# A nanobody at the active site of ENPP4

The catalytic threonine of ENPP4, a human nucleotide-cleaving enzyme, marks the site where this nanobody places its CDR3 loop. All structures and binding outcomes here come from a predictive computation, and none has been measured.

Target: LPPKLLLVSFDGFRADYLKNYEFPHLQNFIKEGVLVEHVKNVFITKTFPNHYSIVTGLYEESHGIVANSMYDAVTKKHFSDSNDKDPFWWNEAVPIWVTNQLQENRSSAAAMWPGTDVPIHDTISSYFMNYNSSVSFEERLNNITMWLNNSNPPVTFATLYWEEPDASGHKYGPEDKENMSRVLKKIDDLIGDLVQRLKMLGLWENLNVIITSDHGMTQCSQDRLINLDSCIDHSYYTLIDLSPVAAILPKINRTEVYNKLKNCSPHMNVYLKEDIPNRFYYQHNDRIQPIILVADEGWTIVLNESSQKLGDHGYDNSLPSMHPFLAAHGPAFHKGYKHSTINIVDIYPMMCHILGLKPHPNNGTFGHTKCLLVDQWCI

Starting nanobody: EVQLVESGGGVVQPGRSLRLSCAASGFTFSRYAMHWVRQAPGKGLEWIGYIYHSGSTYYNPSLKSLVTISRDDSTNTLYLQMNSLRAEDTAIYYCARDYWGEARTSFFDYWGKGTLVTVSS

A model of the two together, with the target as the first chain:
Amino acid sequence: LPPKLLLVSFDGFRADYLKNYEFPHLQNFIKEGVLVEHVKNVFITKTFPNHYSIVTGLYEESHGIVANSMYDAVTKKHFSDSNDKDPFWWNEAVPIWVTNQLQENRSSAAAMWPGTDVPIHDTISSYFMNYNSSVSFEERLNNITMWLNNSNPPVTFATLYWEEPDASGHKYGPEDKENMSRVLKKIDDLIGDLVQRLKMLGLWENLNVIITSDHGMTQCSQDRLINLDSCIDHSYYTLIDLSPVAAILPKINRTEVYNKLKNCSPHMNVYLKEDIPNRFYYQHNDRIQPIILVADEGWTIVLNESSQKLGDHGYDNSLPSMHPFLAAHGPAFHKGYKHSTINIVDIYPMMCHILGLKPHPNNGTFGHTKCLLVDQWCI
Amino acid sequence: EVQLVESGGGVVQPGRSLRLSCAASGFTFSRYAMHWVRQAPGKGLEWIGYIYHSGSTYYNPSLKSLVTISRDDSTNTLYLQMNSLRAEDTAIYYCARDYWGEARTSFFDYWGKGTLVTVSS
Repeated sequence: LPPKLLLVSFDGFRADYLKNYEFPHLQNFIKEGVLVEHVKNVFITKTFPNHYSIVTGLYEESHGIVANSMYDAVTKKHFSDSNDKDPFWWNEAVPIWVTNQLQENRSSAAAMWPGTDVPIHDTISSYFMNYNSSVSFEERLNNITMWLNNSNPPVTFATLYWEEPDASGHKYGPEDKENMSRVLKKIDDLIGDLVQRLKMLGLWENLNVIITSDHGMTQCSQDRLINLDSCIDHSYYTLIDLSPVAAILPKINRTEVYNKLKNCSPHMNVYLKEDIPNRFYYQHNDRIQPIILVADEGWTIVLNESSQKLGDHGYDNSLPSMHPFLAAHGPAFHKGYKHSTINIVDIYPMMCHILGLKPHPNNGTFGHTKCLLVDQWCI
Repeated sequence: EVQLVESGGGVVQPGRSLRLSCAASGFTFSRYAMHWVRQAPGKGLEWIGYIYHSGSTYYNPSLKSLVTISRDDSTNTLYLQMNSLRAEDTAIYYCARDYWGEARTSFFDYWGKGTLVTVSS
């Protein structure tokens, strides 16, 4: 029988929530599987870029989904959460579900994972849901388990995406213990439902399951605003993205725009594209704008207004607050093993190994995850 | 302070058209993408569509032929034109300001209070 893998993302699940809140169901999952305590994600630490990095093993500059908001000056196309279906944006890489379903006697299934409702290289996930945030976790799970159990050719790779705790993290901030405790308890209940459903359907013993996330969340405040309109007249540039990484397309001389911005705030770094730190791996794509502004942790770039955000993400990927976790269970994984850190791009070659797929060229390192796997020597 | 006020709701017969307005204040309207969202009785939120600050529009595929979103940046007003209304279009209709650079969340940073549309004979 071909190996099977279910990849689950709970958006915005900060790694240290595991230490700071109660997760009886997730802890049982970890106890019988593996935990990676910190996953170092890619810069910028936003949803679409990091979800695509998981499934391609590539930095954002290489897979082309460089932000949640993008603009291409030549074609005049723009990309957003509400306008994400043009294959133009996604075609700079090949995600694992495409590679998987092109194998003989295999198919792929998806419940809401970013990009799975788009034909990428003329190939769409064999079974998928069009994105709709009002579809319940239970319905997403019902579809995924139905496809895993009843499809021909069999579904060997499946993805499942849920919007929490990201949405609540933005609303309340990660420091709101009362509200975040309630939200995270609900998420733990969903994990319990997931495991129970897989057991009831006879899938649990032979299915590999990865539970991870794309990024964390940091506390914001009305006391930590950077007013962009105080530094530069908005007629001098086109704004492509705002906070915490602003993407600036100059309408006048780039050096003049840079000079107006460089001393705007001590809590914001201003980079010409060629001066973006090499450690971000965030330079070599035309979708990255000529100037970016990177706010310090917890600071919000605004347009001469207050902010409703109490939590945000997108900051420097070296920040522990931006890091998610990874937990996994199944026949490919050790039982009761904990690992400190991997890079998010390392997940892709590990998944390819589990599924017996030849990975495309990527930025991940298989050796970083081999200690998680029973078929690998770990020393 | 940011405010969004919808108007133009009411009772309308099936097959008719209705135009909703959303008056925006307290921010630079022309720099933000704007959404229309609705909630039918006992149902979750349903996204209708989005208009980018450049004027480009994108719609829920199930509603694409029935609705048109437009904006007038000179009056800070967002519009929703609905045609061939049916009973299932009965809902509270909200305008919402896009949450710059966020994805896959129902959290928009500012919402209107909504305007009720009832389609009944």

Numbering runs sequentially along each chain and follows no antibody scheme. At the start, binder Ala103 and Arg104 rest against that threonine, target Thr47, and its neighbor Phe48. Binder Trp100 lies along target Leu239 to Leu242, CDR2 faces target His78 to Asn83, and CDR1 reaches target Asp229 and His234. Each variant is built on the incumbent, the best design so far, and compared with it.

## CDR2 and the target's Ser82 loop

The first variant is Tyr50→Asn + Tyr99→Ile. Tyr50 hydrogen-bonds to target Ser80 and leans on Ser82, while Tyr99 lies against target Lys309. Predicted affinity is about unchanged, and the starting design stays. Asn50 bonds to target Ser82 and Ile99 still meets target Lys309, suggesting that neither ring is essential.

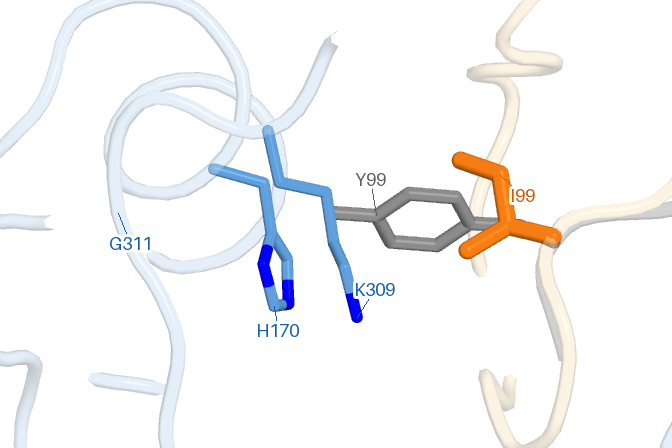
Tyr99→Ile near target His170, Lys309 and Gly311, with the old side chain gray, the new one orange and target residues blue. Each close-up shows one of several predicted models, with close polar atoms joined by dashes; the text counts only contacts that most of the models share.

Tyr50→Gln alone replaces the same ring beside target Ser80 and Ser82. The calculation favors it, and it becomes the incumbent. Gln50 hydrogen-bonds to target Ser82, while binder Tyr52 and Ser54 gain bonds to target Ser80 and His78, respectively. A slimmer side chain may let CDR2 settle against this polar loop.

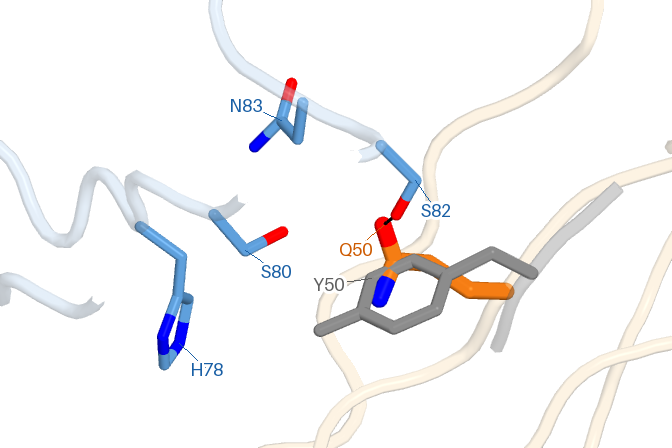
Tyr50→Gln beside target His78, Ser80, Ser82 and Asn83.

Ser30→Asn + Gln50→Asn changes a CDR1 serine with no lasting contact and shortens the amide bonded to target Ser82. The variant scores below the incumbent. Asn30 finds no partner, and Asn50 only grazes target Ser82. Lost reach could contribute, but the two mutations cannot be separated.

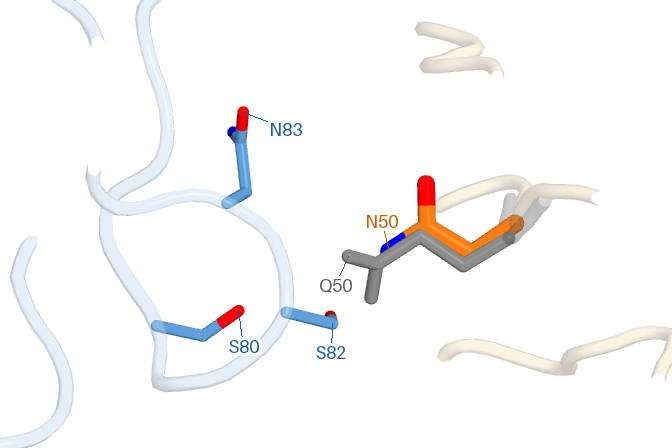
Gln50→Asn beside target Ser80, Ser82 and Asn83.

Gln50→Asn + Ser106→Glu shortens that amide again and replaces a serine that brushes target Ser133. The calculation has no clear preference, so Gln50 and Ser106 stay. Asn50 again skims target Ser82, and Glu106 rests on target His170. Binder Thr105 gains a hydrogen bond to target Asp166 as bonds to target Glu305 and Gln308 disappear, so gains and losses may cancel.

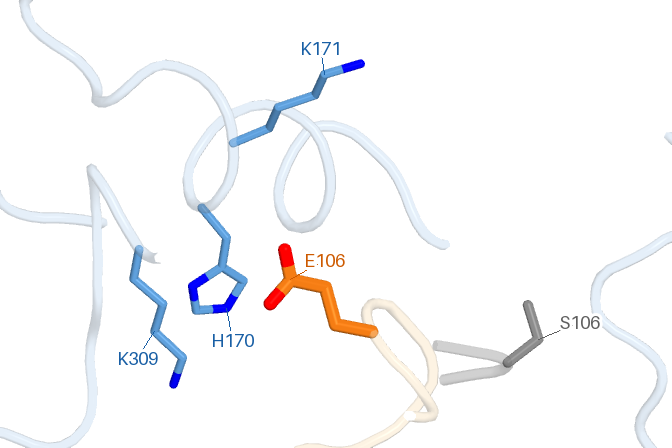
Ser106→Glu near target His170, Lys171 and Lys309, with the old binder overlaid on the new pose.

Gln50→Ser puts a much smaller residue in place of the amide bonded to target Ser82. Predicted affinity rises, and Ser50 is carried forward. It makes no steady contact itself, but binder His53 now meets target Tyr71, and binder Ser56 bonds to the backbone of target Lys76. The benefit probably lies in how the surrounding loop sits, since the direct bond from position 50 is gone.

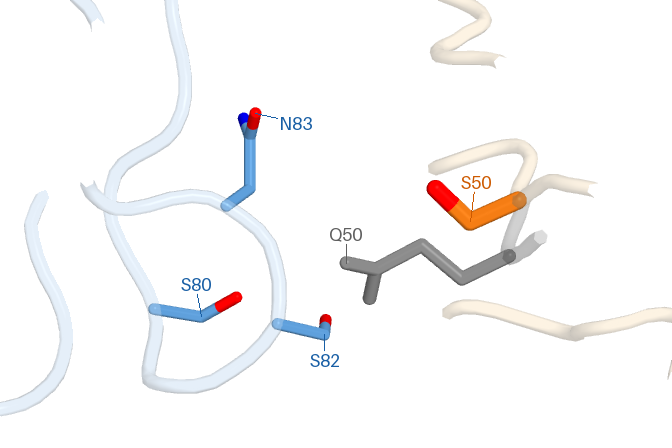
Gln50→Ser beside target Ser80, Ser82 and Asn83.

Ala33→His + Ser50→Asn enlarges two residues that have no steady hold on the target. The pair scores about level with the incumbent and is not kept. The pose shifts: Asn50 bonds to target Ser82, His33 remains unengaged, and CDR1 picks up target Asn304. Lost CDR2 packing against target Tyr71 and His78 may offset these gains.

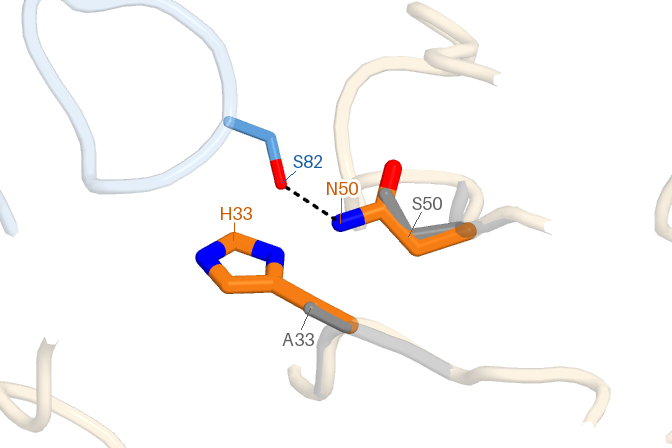
Ser50→Asn + Ala33→His with target Ser82, the old binder overlaid on the new pose.

## CDR3 at target Thr47 and Glu305

Ser50→Asn + Ala103→Gly changes the unengaged serine and removes a methyl group nestled against target Thr47, Phe48 and Asn68. This variant is predicted to destabilize the complex. Asn50 bonds to target Ser82, but Gly103 hardly reaches the pocket, and binder Gly101 loses its backbone bonds to target Lys46 and Asn68. Glycine plausibly leaves a gap and loosens the loop tip.

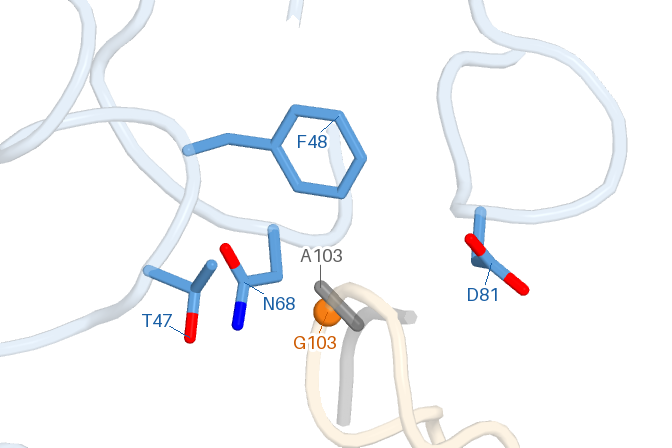
Ala103→Gly among target Thr47, Phe48, Asn68 and Asp81.

Ser50→Asn + Arg97→Lys pairs the same serine mutation with a change to the arginine that forms a salt bridge with target Glu305. Predicted affinity falls sharply, and the incumbent stands. Lys97 keeps the bridge and Asn50 bonds to target Ser82, while contacts with target Tyr71, Lys76 and His234 are lost. These changes do not explain so large a drop. Arginine's broad guanidinium group may help shape the base of CDR3, though its role is not isolated.

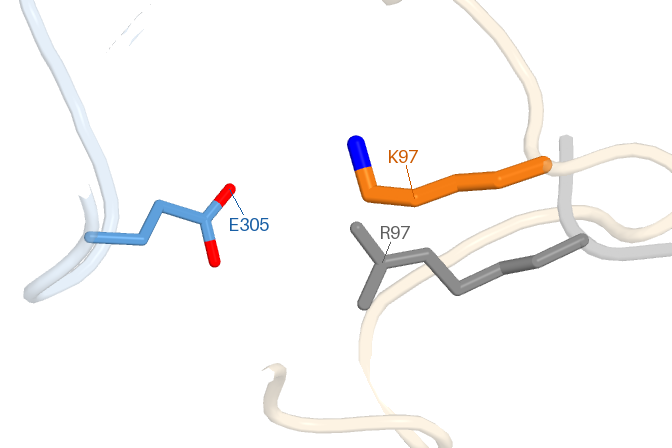
Arg97→Lys opposite target Glu305.

## Target His78 and the edges of the site

Ser50→Asn + Ser54→Glu alters the unengaged Ser50 and a serine that touches target Tyr71 and hydrogen-bonds to target His78. It scores slightly above the incumbent, and both mutations are adopted. Glu54 keeps the histidine bond, Asn50 has no steady partner, and binder Glu102 gains packing against target Lys309. A carboxylate may suit the histidine as a hydrogen-bond acceptor, but the small gain belongs to the pair.

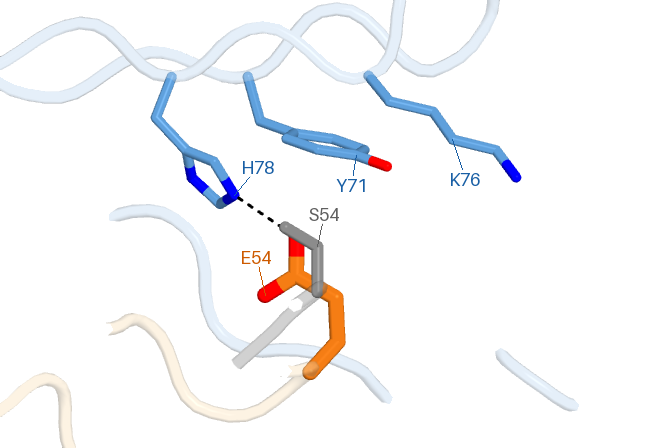
Ser54→Glu near target Tyr71, Lys76 and His78.

Glu54→Ser + Thr105→Gly replaces the glutamate bonded to target His78 and a threonine lying against target Asp166 and Ala167. The calculation disfavors it. Ser54 makes no lasting contact, and Gly105 only brushes target Tyr131 and Glu163. Losing both the histidine bond and the threonine's seat on the target helix is a likely cause.

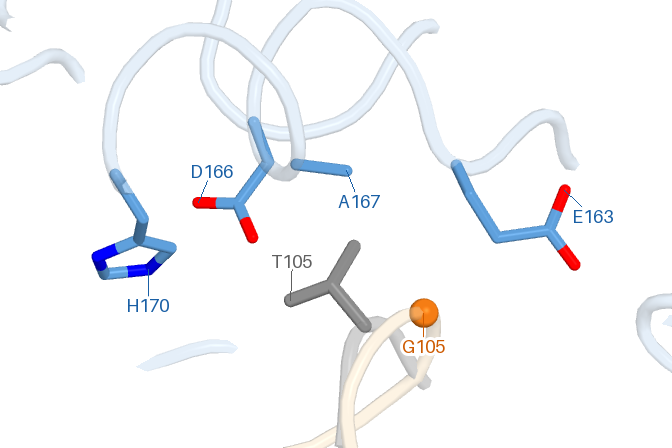
Thr105→Gly near target Glu163, Asp166, Ala167 and His170.

His53→Ser + Glu54→Ser removes a histidine that grazes target Thr238, along with the glutamate at target His78. Predicted affinity falls slightly. Ser53 is out of contact, Ser54 keeps the histidine bond, and binder Tyr110 loses its bond to target Gln308. The mild result hints that Ser54 costs little by itself.

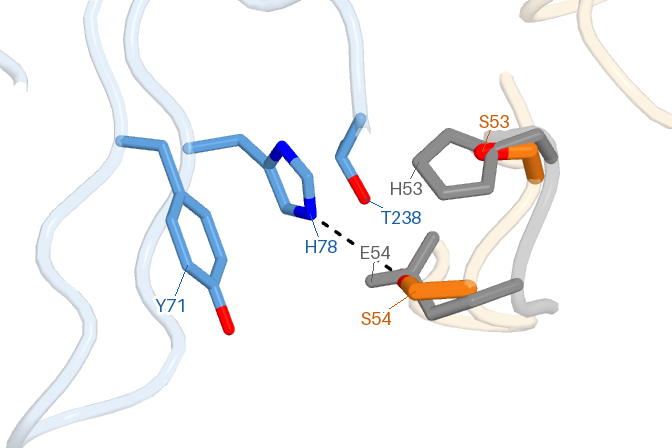
His53→Ser + Glu54→Ser near target Tyr71, His78 and Thr238.

Arg31→Lys + Glu54→Ser combines that change at target His78 with one in CDR1. Arg31 forms a salt bridge with target Asp229, bonds to target Tyr237 and rests against target His234 and Leu303. The variant scores below the incumbent. Ser54 holds its bond, and Lys31 bonds to the target backbone at His234 and Tyr237, but the salt bridge is gone. Positive charge alone seems a poor substitute for arginine's reach and shape.

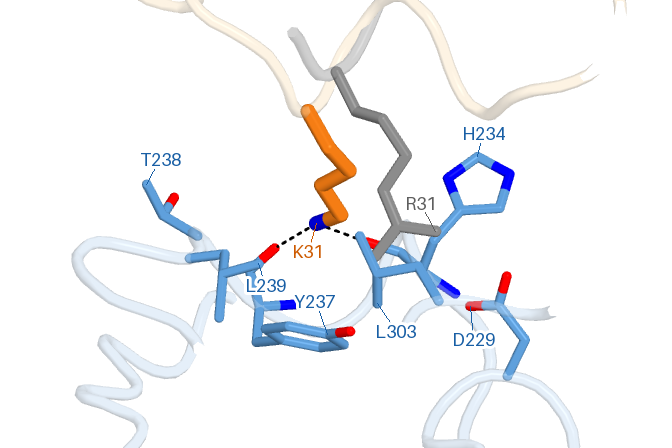
Arg31→Lys among target Asp229, His234, Tyr237 and Leu303.

Tyr52→His + Glu54→Ser changes two partners of target His78, with the tyrosine also bonded to target Ser80. Together they are predicted to destabilize the complex. His52 still lies against the target histidine but lacks the serine bond, Ser54 scarcely reaches it, and binder Tyr58 lets go of it. Tyrosine's longer reach may help hold this face of CDR2 in place.

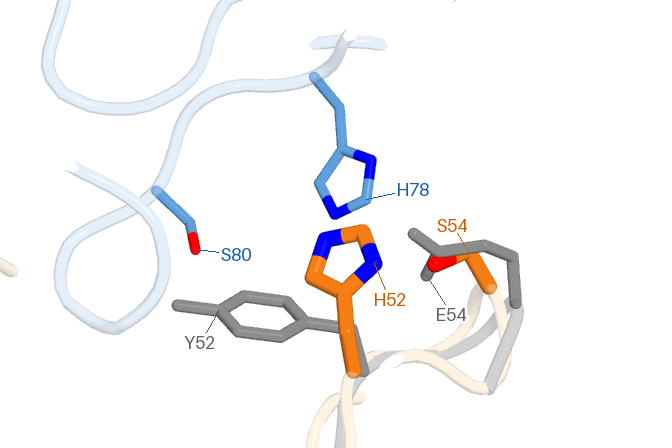
Tyr52→His + Glu54→Ser beside target His78 and Ser80, with the old binder overlaid on the new pose.

Glu54→Ser + Thr105→Glu again changes the partner of target His78 and the threonine on target Asp166 and Ala167. Predicted affinity falls, leaving the Asn50 and Glu54 design as incumbent. Ser54 retains the histidine bond, while Glu105 presses against target Ala167 and Glu163. Repulsion between the glutamates probably contributes.

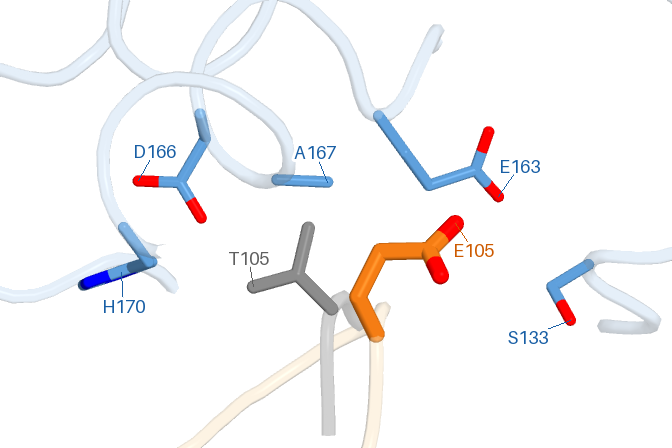
Thr105→Glu near target Glu163, Asp166, Ala167 and His170.

## CDR1, the CDR2 turn and the flanks of CDR3

In Thr28→Asp + Glu54→Thr + Gly55→Asp + Asp98→His, the outgoing Thr28 grazes target His234, Glu54 bonds to target His78, and the others lack steady contacts. The set is slightly favored by the calculation and becomes the incumbent. Thr54 keeps the bond and adds packing against target Tyr71 and His78. Asp28 skims target His234, His98 skims target Ser80 and Ser82, and Asp55 stays free. Binder Asn50 and Tyr52 gain bonds to target Asn83, so a better CDR2 fit is plausible, though no single mutation can be credited.

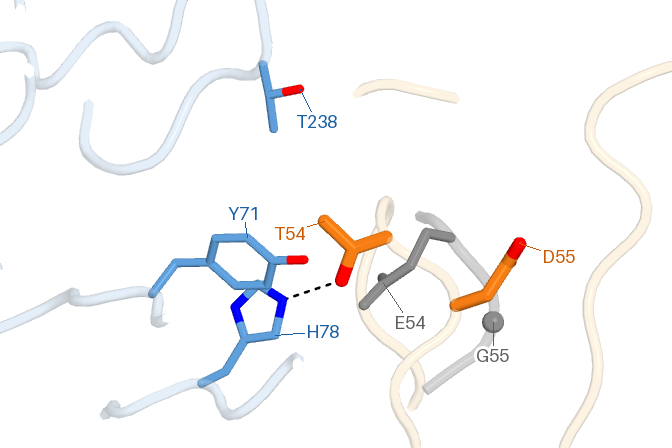
Glu54→Thr + Gly55→Asp near target Tyr71, His78 and Thr238.

Asp28→Lys + Thr54→Asp + Tyr99→Ile + Phe107→Ala replaces, in order, a glancing contact with target His234, a hold on target Tyr71 and His78, and rings against target Lys309 and Asp81. Predicted affinity rises slightly, and all four are kept. Asp54 bonds to target His78, the other three make no steady contact, and binder Trp47 regains target Ser82. The contacts offer no clear reason for the gain.

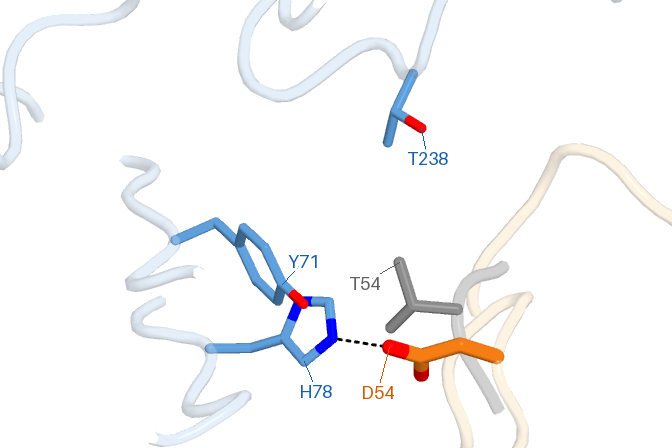
Thr54→Asp near target Tyr71, His78 and Thr238.

Lys28→Thr + Ser106→Lys changes two residues without lasting target contacts. The pair is predicted to stabilize the complex slightly and is adopted. Thr28 brushes target His234, Lys106 stays unengaged, and binder Trp100 recovers a hydrogen bond to the backbone of target Leu239. The effect is probably indirect.

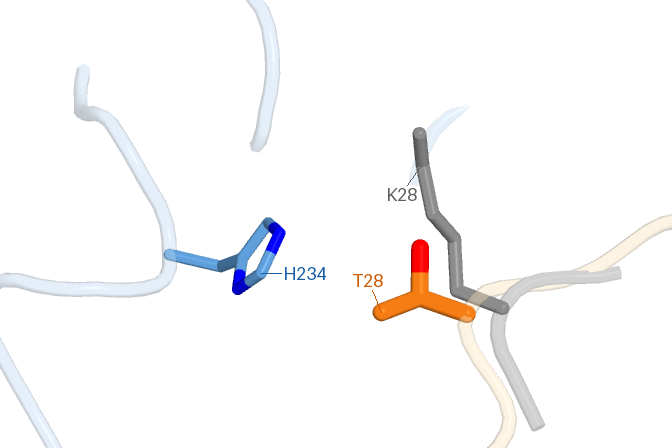
Lys28→Thr beside target His234.

## The interface as a whole

This last incumbent is the best design overall, with predicted affinity far above the start. It carries Tyr50→Asn + Ser54→Asp + Gly55→Asp + Asp98→His + Tyr99→Ile + Ser106→Lys + Phe107→Ala, and its interface is modelled with confidence.

Final nanobody: EVQLVESGGGVVQPGRSLRLSCAASGFTFSRYAMHWVRQAPGKGLEWIGNIYHDDSTYYNPSLKSLVTISRDDSTNTLYLQMNSLRAEDTAIYYCARHIWGEARTKAFDYWGKGTLVTVSS

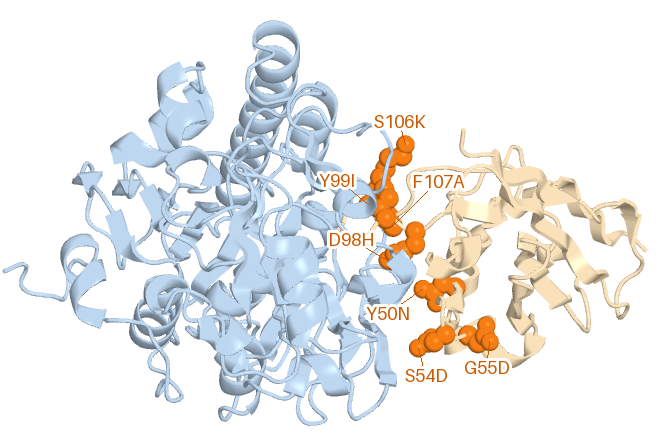
The final complex, with the target pale blue, the binder pale orange and side chains that differ from the start as orange spheres.

The predictions favor keeping the CDR3 tip intact. Binder Trp100 spreads a large ring along target Leu239 to Leu242, Gly101 bonds through its backbone, Glu102 pairs with target Lys309, and Arg104 bridges target Asp81 and Asp84, although no variant tests these four. Beside them, the calculation prefers alanine at 103 against target Thr47 and Phe48, and neutral threonine at 105 on the acidic patch. Arginines at binder 31 and 97 meet target Asp229 and Glu305.

In CDR2, the predictions favor tyrosine at 52, a hydrogen-bond partner for target His78 at 54, and a polar residue smaller than tyrosine at 50. The rings at binder 99 and 107 appear dispensable. The cautions all come from paired mutations, but the predictions argue against glycine at binder 103 or 105, glutamate at 105, histidine at 52, and lysine at 31 or especially 97.